A binder for this site on a bacterial HyaD/HybD family hydrogenase maturation endopeptidase faces a mixed surface. Helices expose greasy leucine, isoleucine and alanine side chains, with charged residues and a loop's polar backbone close by. The chemical problem is to cover the grease without leaving polar groups cut off from both water and partners.

The target sequence: MNALILGVGNILLGDEGVGIRVVEELENRYAFPEEIMVLDGGTAGIELLRYIEGRDLLIVIDAMRADLTPGTVFRVEDEDVPKRFMSRISPHQIGLSDLLAAGILTDQIPKRMILFGIEPESMTTGIVLSDSVNGSVDKIITAILAELDEAGYASPIPHPSPRPSRFWS

The starting design, a 74-residue minibinder: SLMEIFNKMKPFFKRQKEEIKKYDTREEVQEYLDKEIERFLDELFKDNDDKELREKLRSLMKLAAENLIYAKFR

The two are predicted to dock like this:
């Protein structure tokens, strides 16, 4: 249980579901060894903290508005990840920021953290990713696999016949 | 600012991690932490009536308390 790849977001809100769609694609394309867990994290819940606790490496994928060109992928690592989450704590809802902030408050954070943020194109409803965000999915997957390789994890084994995505694109 | 509040919450939970060692059951720890969280929020908001922020911080602190409880009793 050394690494966790966590997709978060809301699949019913278009580009806000990109994190979950990336982890679905990872599991469709690859068989991961036991030391690498791939998890559809949903939107919130205390169970996420139990999966995050004690990891050597956490990789999070999430749609994130940063005033960039839609579909832009950006990377935040280690001590900058907690700083980013602290600035995003909001009085309006509980989300990934709140869960990670709770972990920081109790010294229950992973040794390494990487956040891949993707700029969403627009506010949309439904299950379809915008063209700009959908076009970045392969880039994000390639970056995730590179992070695992650089951290010394065994390469996941490609599935010979990847299953169809539940996304209608 | 939220960073100033966070800087106050971190030592609070460091202390509570030690203090809960003297309790034996999940129920005792939960009751203790709930009381301490309300005391912390009462002091933090003694001159501030932002009820929405107070509720958000309570929710965050309860999540952190759940972490301490889980770690103690797993």
């Amino acid at each position: 249980m050394n690494a966790l790849i966590l997709g978060v977001g809301n699949i019913l809100l278009g580009d806000e579901g990109v994190g979950i769609r990336v982890v679905e694609e990872l599991e469709n394309r690859y068989a991961f060894p036991e030391e690498i867990m791939v998890l559809d994290g949903g939107t919130a819940g205390i169970e996420l903290l139990r999966y995050i606790e004690g990891r050597d490496l956490l990789i999070v994928i999430d749609a994130m508005r940063a005033d960039l060109t839609p579909g832009t992928v950006f990377r935040v690592e280690d001590e900058d990840v907690p700083k980013r989450f602290m600035s995003r704590i909001s009085p309006h809802q509980i989300g990934l920021s709140d869960l990670l902030a709770a972990g920081i408050l109790t010294d229950q954070i992973p040794k390494r953290m990487i956040l891949f943020g993707i700029e969403p194109e627009s506010m949309t409803t439904g299950i379809v990713l915008s063209d700009s965000v959908n076009g970045s999915v392969d880039k994000i997957i390639t970056a995730i696999l590179a992070e695992l390789d650089e951290a010394g994890y065994a390469s996941p084994i490609p599935h010979p016949s990847p299953r169809p995505s539940r996304f209608w694109s | 600012s939220l960073m100033e509040i966070f800087n106050k919450m971190k030592p609070f939970f460091k202390r509570q991690k030690e203090e809960i060692k003297k309790y034996d059951t999940r129920e005792e720890v939960q009751e203790y932490l709930d009381k301490e969280i309300e005391r912390f929020l009462d002091e933090l908001f003694k001159d501030n009536d932002d009820k929405e922020l107070r509720e958000k911080l309570r929710s965050l602190m309860k999540l952190a308390a759940e972490n301490l409880i889980y770690a103690k009793f797993r």

All structures and binding outcomes here are computed predictions, untested by experiment.

The binder starts by using its first and third helices. Its Phe6, Met9 and Phe13 gather around target Leu105, while its Leu60, Leu63 and Ala64 lie along the target helix running from Asp98 to Leu105.

What does Tyr23Phe/Lys56Ala/Ser59Ala do? Binder Lys56 forms a salt bridge with target Asp98, hydrogen-bonds to the Ser90 backbone and touches Pro91. Binder Tyr23 and Ser59 make no lasting target contact.

Result: Predicted binding is about the same. Ala56 rests against target Ile89 and Ser90, Ala59 grazes Pro91, and Phe23 stays uninvolved. Binder Glu55 also reaches target Pro91, so new packing may offset the lost polar bonds.

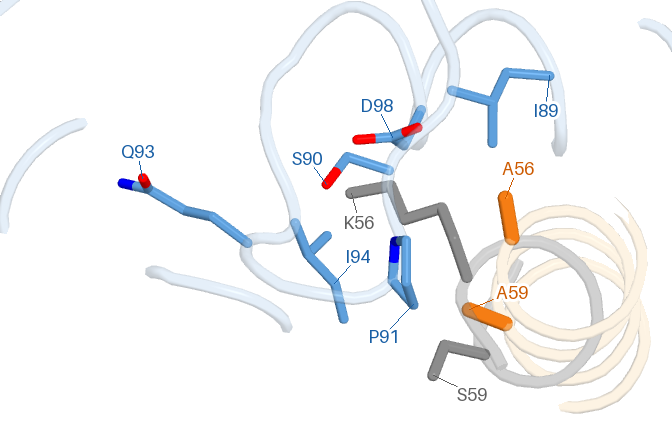
Lys56Ala and Ser59Ala near target Ser90, Pro91 and Asp98, with old side chains gray, new ones orange and target residues blue. Only one of the repeated predictions is pictured each time, with dashes for its possible hydrogen bonds; the discussion ignores those that don't recur across predictions.

What about Lys56Ala alone, removing that partner of target Asp98 and Ser90?

Result: Again, predicted binding holds level. Ala56 still touches target Ser90 and Pro91, suggesting that the lysine's polar bonds bring little net benefit here.

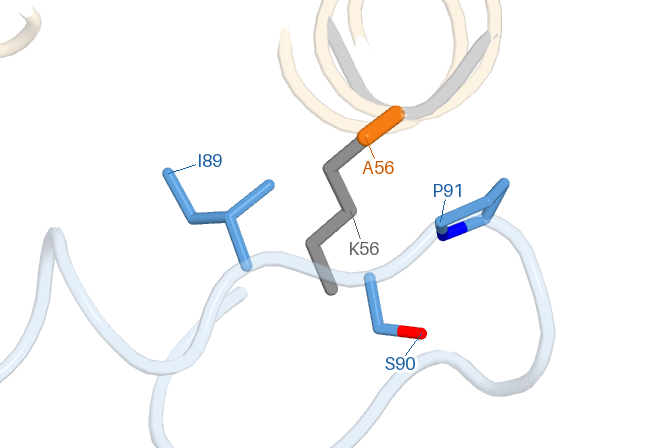
Lys56Ala beside target Ile89, Ser90 and Pro91, with the old binder laid onto the new pose.

How does Lys56Ala/Leu63Val/Ala71Met fare? Besides the lysine, it replaces Leu63, which lies against target Asp98 and Leu99, and Ala71, which skims target Glu53 and Gln108.

Result: There is little change in predicted binding. Ala56 meets target Pro91, Val63 meets Ile94 and Ala102, and Met71 meets Gln108, while binder Asn67 loses its packing against target Thr106. Gains and losses may cancel.

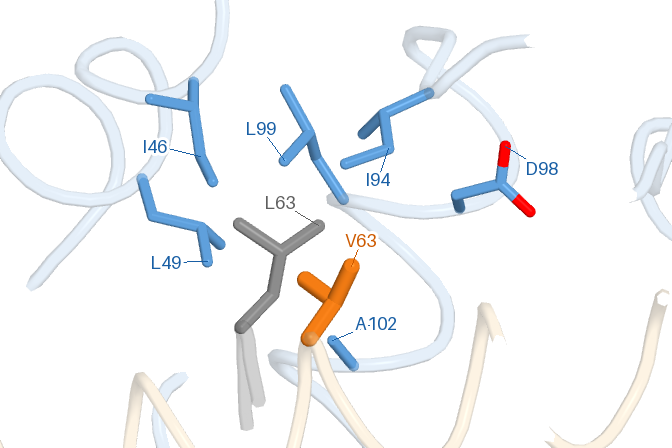
Leu63Val among target Ile94, Asp98, Leu99 and Ala102.

What happens with Phe12Leu/Lys56Tyr/Asn67Ile? Binder Phe12 has no steady target partner, Lys56 pairs with target Asp98, and Asn67 hydrogen-bonds to target Thr106 and Gln108.

Result: Predicted binding stays comparable. Tyr56 hydrogen-bonds to target Asp98, and Ile67 adds target Ile46 and Ala102 as neighbors, but binder Leu60 and Ala64 lose some packing.

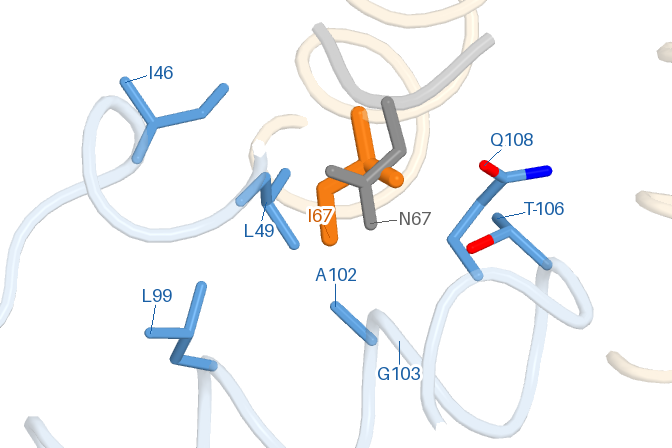
Asn67Ile among target Ile46, Leu49, Ala102, Thr106 and Gln108.

And Phe13Ile/Glu66Phe? Binder Phe13 leans on target Leu105 and Thr106, whereas Glu66 only brushes target Ile46.

Result: Predicted binding is far weaker, and the binder cannot be placed reliably. Losing the ring at 13 or exchanging charge for bulk at 66 could be responsible, but this variant cannot separate them.

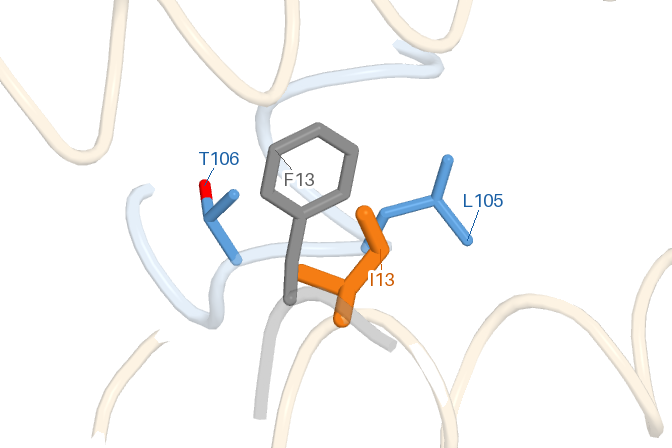
Phe13Ile with target Leu105 and Thr106.

What comes of Glu52Gln/Tyr70Met? Binder Glu52 grazes target Pro91, and Tyr70 lies against target Arg50 and Glu53.

Result: Predicted binding is essentially unchanged, so the start remains the best design so far. Gln52 is still peripheral, and Met70 shifts to target Leu49, perhaps compensating for the missing ring.

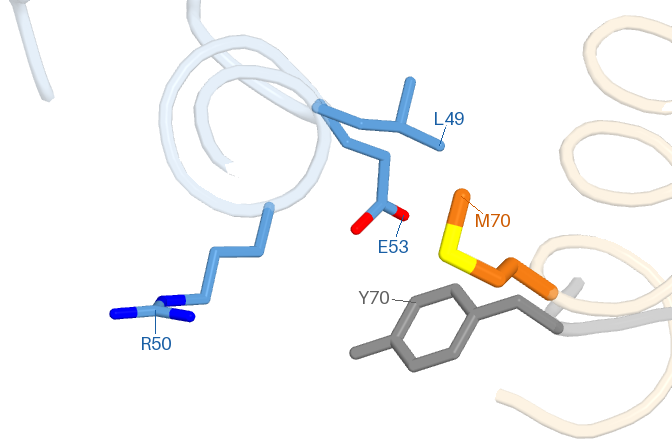
Tyr70Met near target Leu49, Arg50 and Glu53.

How about Glu52Tyr/Ser59Lys/Ala71Leu? Binder Glu52 just reaches target Pro91, Ser59 has no steady contact, and Ala71 skims target Glu53 and Gln108.

Result: Predicted binding is stronger, and all three substitutions carry forward. Leu71 settles against target Gln108, Tyr52 only brushes Pro91, and Lys59 finds no lasting partner. Binder Asn67 loses its packing on target Thr106. These contacts do not clearly explain the gain.

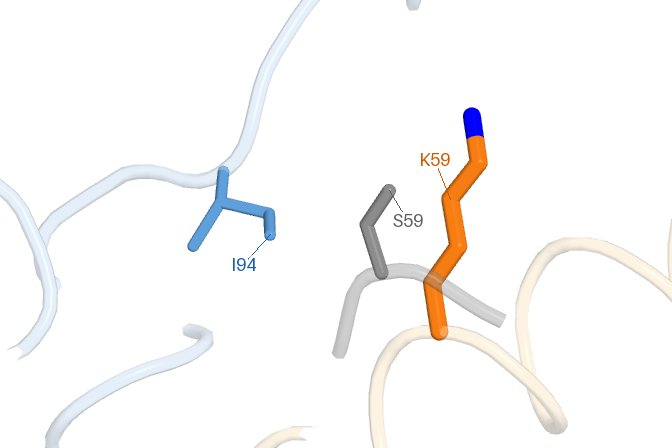
Ser59Lys with target Ile94.

What does Lys10Phe do to this design? The binder's lysine, on the first helix, makes glancing contact with target Ile104 and Leu105.

Result: The variant has weaker predicted binding, although Phe10 now presses on target Leu105 and Tyr52 on target Pro91. The contacts leave the loss unexplained.

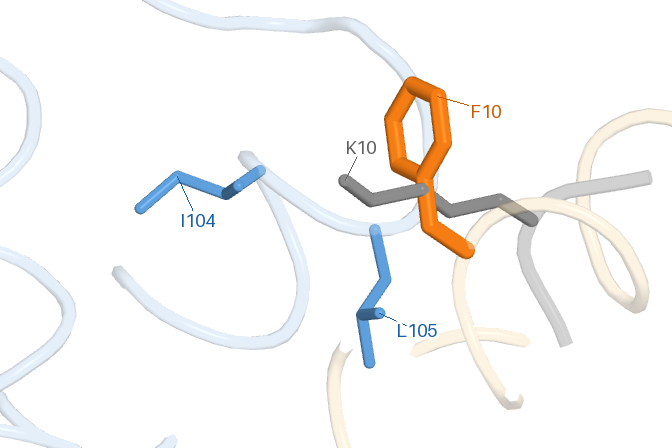
Lys10Phe beside target Ile104 and Leu105.

What about Leu60Tyr? Binder Leu60 sits mid-interface, over target Ala101, Ala102 and Leu105.

Result: Predicted binding becomes much weaker. Tyr60 touches target Asp98 and Ala101 but gives up Ala102 and Leu105, while binder Lys59 moves against Asp98. A long ring with a polar tip probably fits this nonpolar patch less well than leucine.

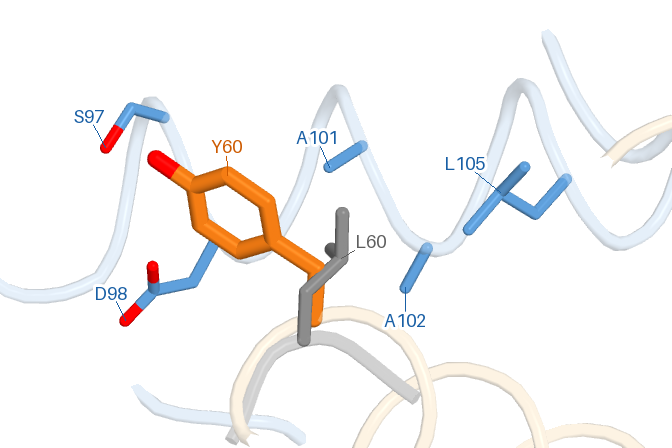
Leu60Tyr among target Asp98, Ala101, Ala102 and Leu105.

How does Leu63Ile/Ala64Glu/Leu68Gln fare? Binder Leu63 contacts target Ile46, Asp98, Leu99 and Ala102; Ala64 faces target Ala102 and Leu105; and Leu68 rests on target Thr106.

Result: Predicted binding is far weaker, with no dependable arrangement of the complex. Forcing a charged glutamate into alanine's snug, greasy spot is a plausible cause, though the other substitutions may contribute.

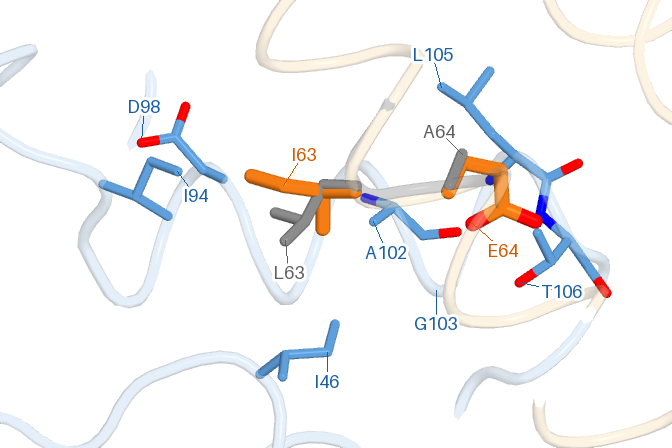
Leu63Ile and Ala64Glu near target Ile46, Ala102 and Leu105, with the variant laid onto the earlier design's pose.

What follows from Lys10Val/Tyr70Glu? Binder Lys10 skims target Ile104 and Leu105, and Tyr70 lies against target Arg50.

Result: Predicted binding is much weaker, even though Glu70 forms a salt bridge with target Arg50. Val10 just grazes target Leu105. An exposed charge pair may not repay the lost ring packing, but both variants that replace binder Lys10 fare worse, so either substitution could matter.

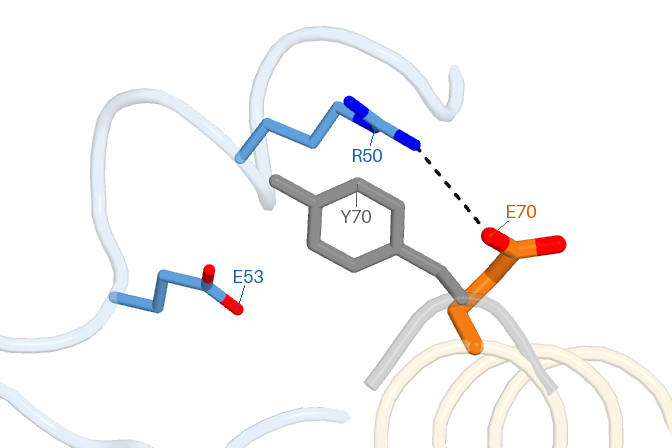
Tyr70Glu beside target Arg50 and Glu53.

What does Lys56Ala do in the present setting? In the best design so far, binder Lys56 touches only target Ile89.

Result: This time predicted binding is stronger, and the substitution is kept. Ala56 nestles against target Ile89, Ser90 and Pro91. Binder Tyr52 closes onto target Ser90 and Pro91, and Lys59 hydrogen-bonds to the backbone of target His92. The small side chain probably lets these neighbors engage the loop, which would explain why it made no difference before they were introduced.

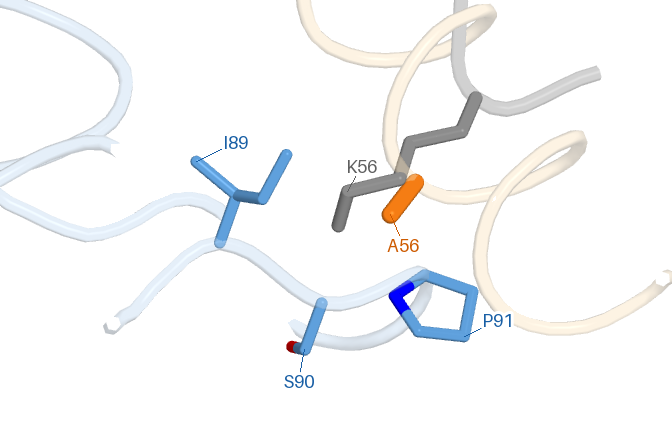
Lys56Ala beside target Ile89, Ser90 and Pro91.

And Lys59Ala? Binder Lys59 now hydrogen-bonds to the backbone of target Ser90, His92 and Gln93, lies along Pro91 and Ile94, and forms a salt bridge with Asp98.

Result: Predicted binding weakens. Ala59 hardly reaches target Pro91, and binder Tyr52 loses target Ser90. Lysine seems to suit this spot because its carbon chain packs against the loop while its charged tip satisfies oxygen atoms.

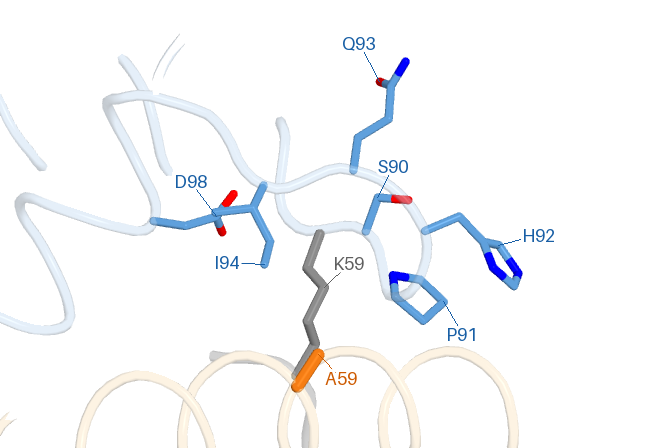
Lys59Ala with target Ser90 through Ile94 and Asp98.

What happens with Phe6Leu/Ala56Met/Leu60Arg? Binder Phe6 covers target Pro82, Met86, Ala101, Ile104 and Leu105; Ala56 meets the target loop; and Leu60 spans target Met86, Asp98, Ala101, Ala102 and Leu105.

Result: Weaker binding is predicted. Arg60 bonds to target Ser97 and Asp98 but leaves Ala102 and Leu105. Leu6 loses target Pro82, Met56 loses Ser90, and binder Lys59 releases target His92. As with tyrosine at 60, uncovering the nonpolar patch may be costly, though no substitution is isolated here.

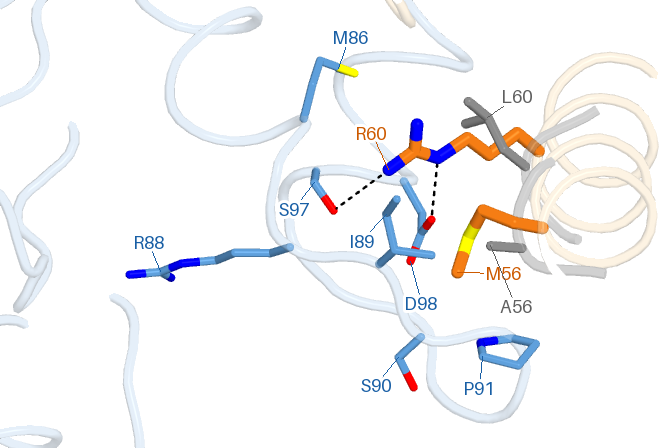
Leu60Arg and Ala56Met near target Ile89, Pro91, Ser97 and Asp98.

How about Leu2Lys/Tyr52Phe/Lys59Met? Binder Leu2 touches target Met86, Tyr52 rests on target Ser90 and Pro91, and Lys59 links the target's loop backbone and Asp98.

Result: Predicted binding is weaker. Lys2 still meets target Met86, and Phe52 contacts Pro91 and His92. Met59 retains packing against target Pro91 and Ile94 but none of the polar bonds. Together with Lys59Ala, this suggests that the charged tip matters, although the other substitutions may share the cost.

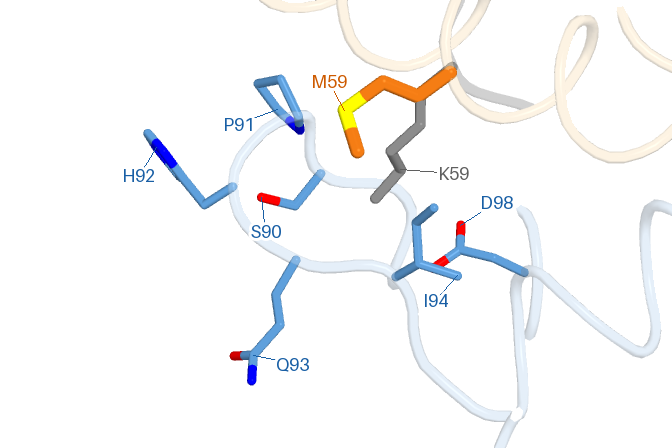
Lys59Met with target Ser90 through Ile94 and Asp98.

What does Leu57Met/Leu63Val do? Binder Leu57 touches target Ile89, and Leu63 contacts target Ile46, Ile94, Asp98, Leu99 and Ala102.

Result: Predicted binding grows stronger, and both substitutions stay. Met57 only brushes target Ile89, while Val63 keeps Ile94 and Ala102. Target Glu53 gains a hydrogen bond from binder Asn67 and loses its salt bridge to binder Arg74. The helix may seat more comfortably, but Val63 also appeared in a neutral variant, so the credit belongs to the pair.

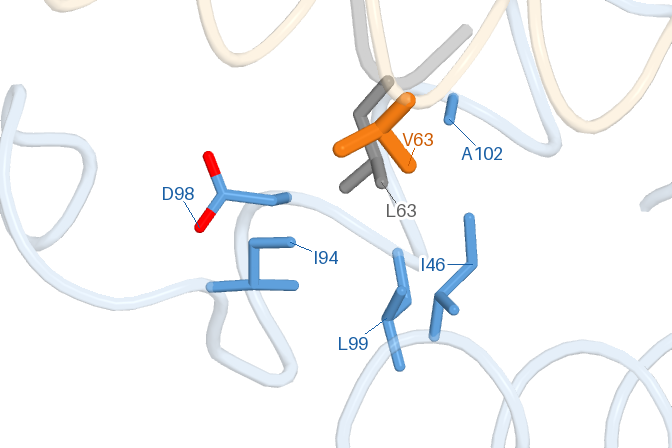
Leu63Val among target Ile46, Ile94, Asp98, Leu99 and Ala102.

This variant is the best overall, with far stronger predicted binding than the start and a confidently modelled interface. It carries Glu52Tyr/Lys56Ala/Leu57Met/Ser59Lys/Leu63Val/Ala71Leu.

Its sequence: SLMEIFNKMKPFFKRQKEEIKKYDTREEVQEYLDKEIERFLDELFKDNDDKYLREAMRKLMKVAAENLIYLKFR

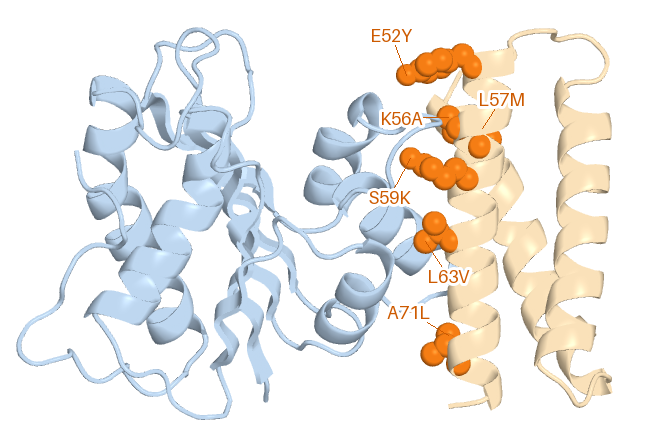
The final complex, with the target pale blue, the binder pale orange and side chains that differ from the start as orange spheres.

The predictions favor a nonpolar center fitted to target Ala101, Ala102 and Leu105. The binder supplies Phe6, Met9 and Phe13 from its first helix, and Leu60, an aliphatic residue at 63 and a small Ala64 from its third. At the target's loop, they favor binder Lys59 bonding to the backbone and nearby Asp98, with a small Ala56 and with Tyr52 packed alongside. At the other end, binder Asn67 hydrogen-bonds to target Arg50, Glu53 and Thr106, while binder Leu68, Tyr70 and Leu71 provide packing; isoleucine at 67 and methionine at 70 appear tolerated in the starting design.

The clearest things to avoid are a bulky, polar-tipped residue at binder position 60, phenylalanine at 10, and removing the lysine at 59 once it engages the loop. Glutamate at 64 or 70 and loss of the ring at 13 are also suspect, though each was tried only alongside other substitutions.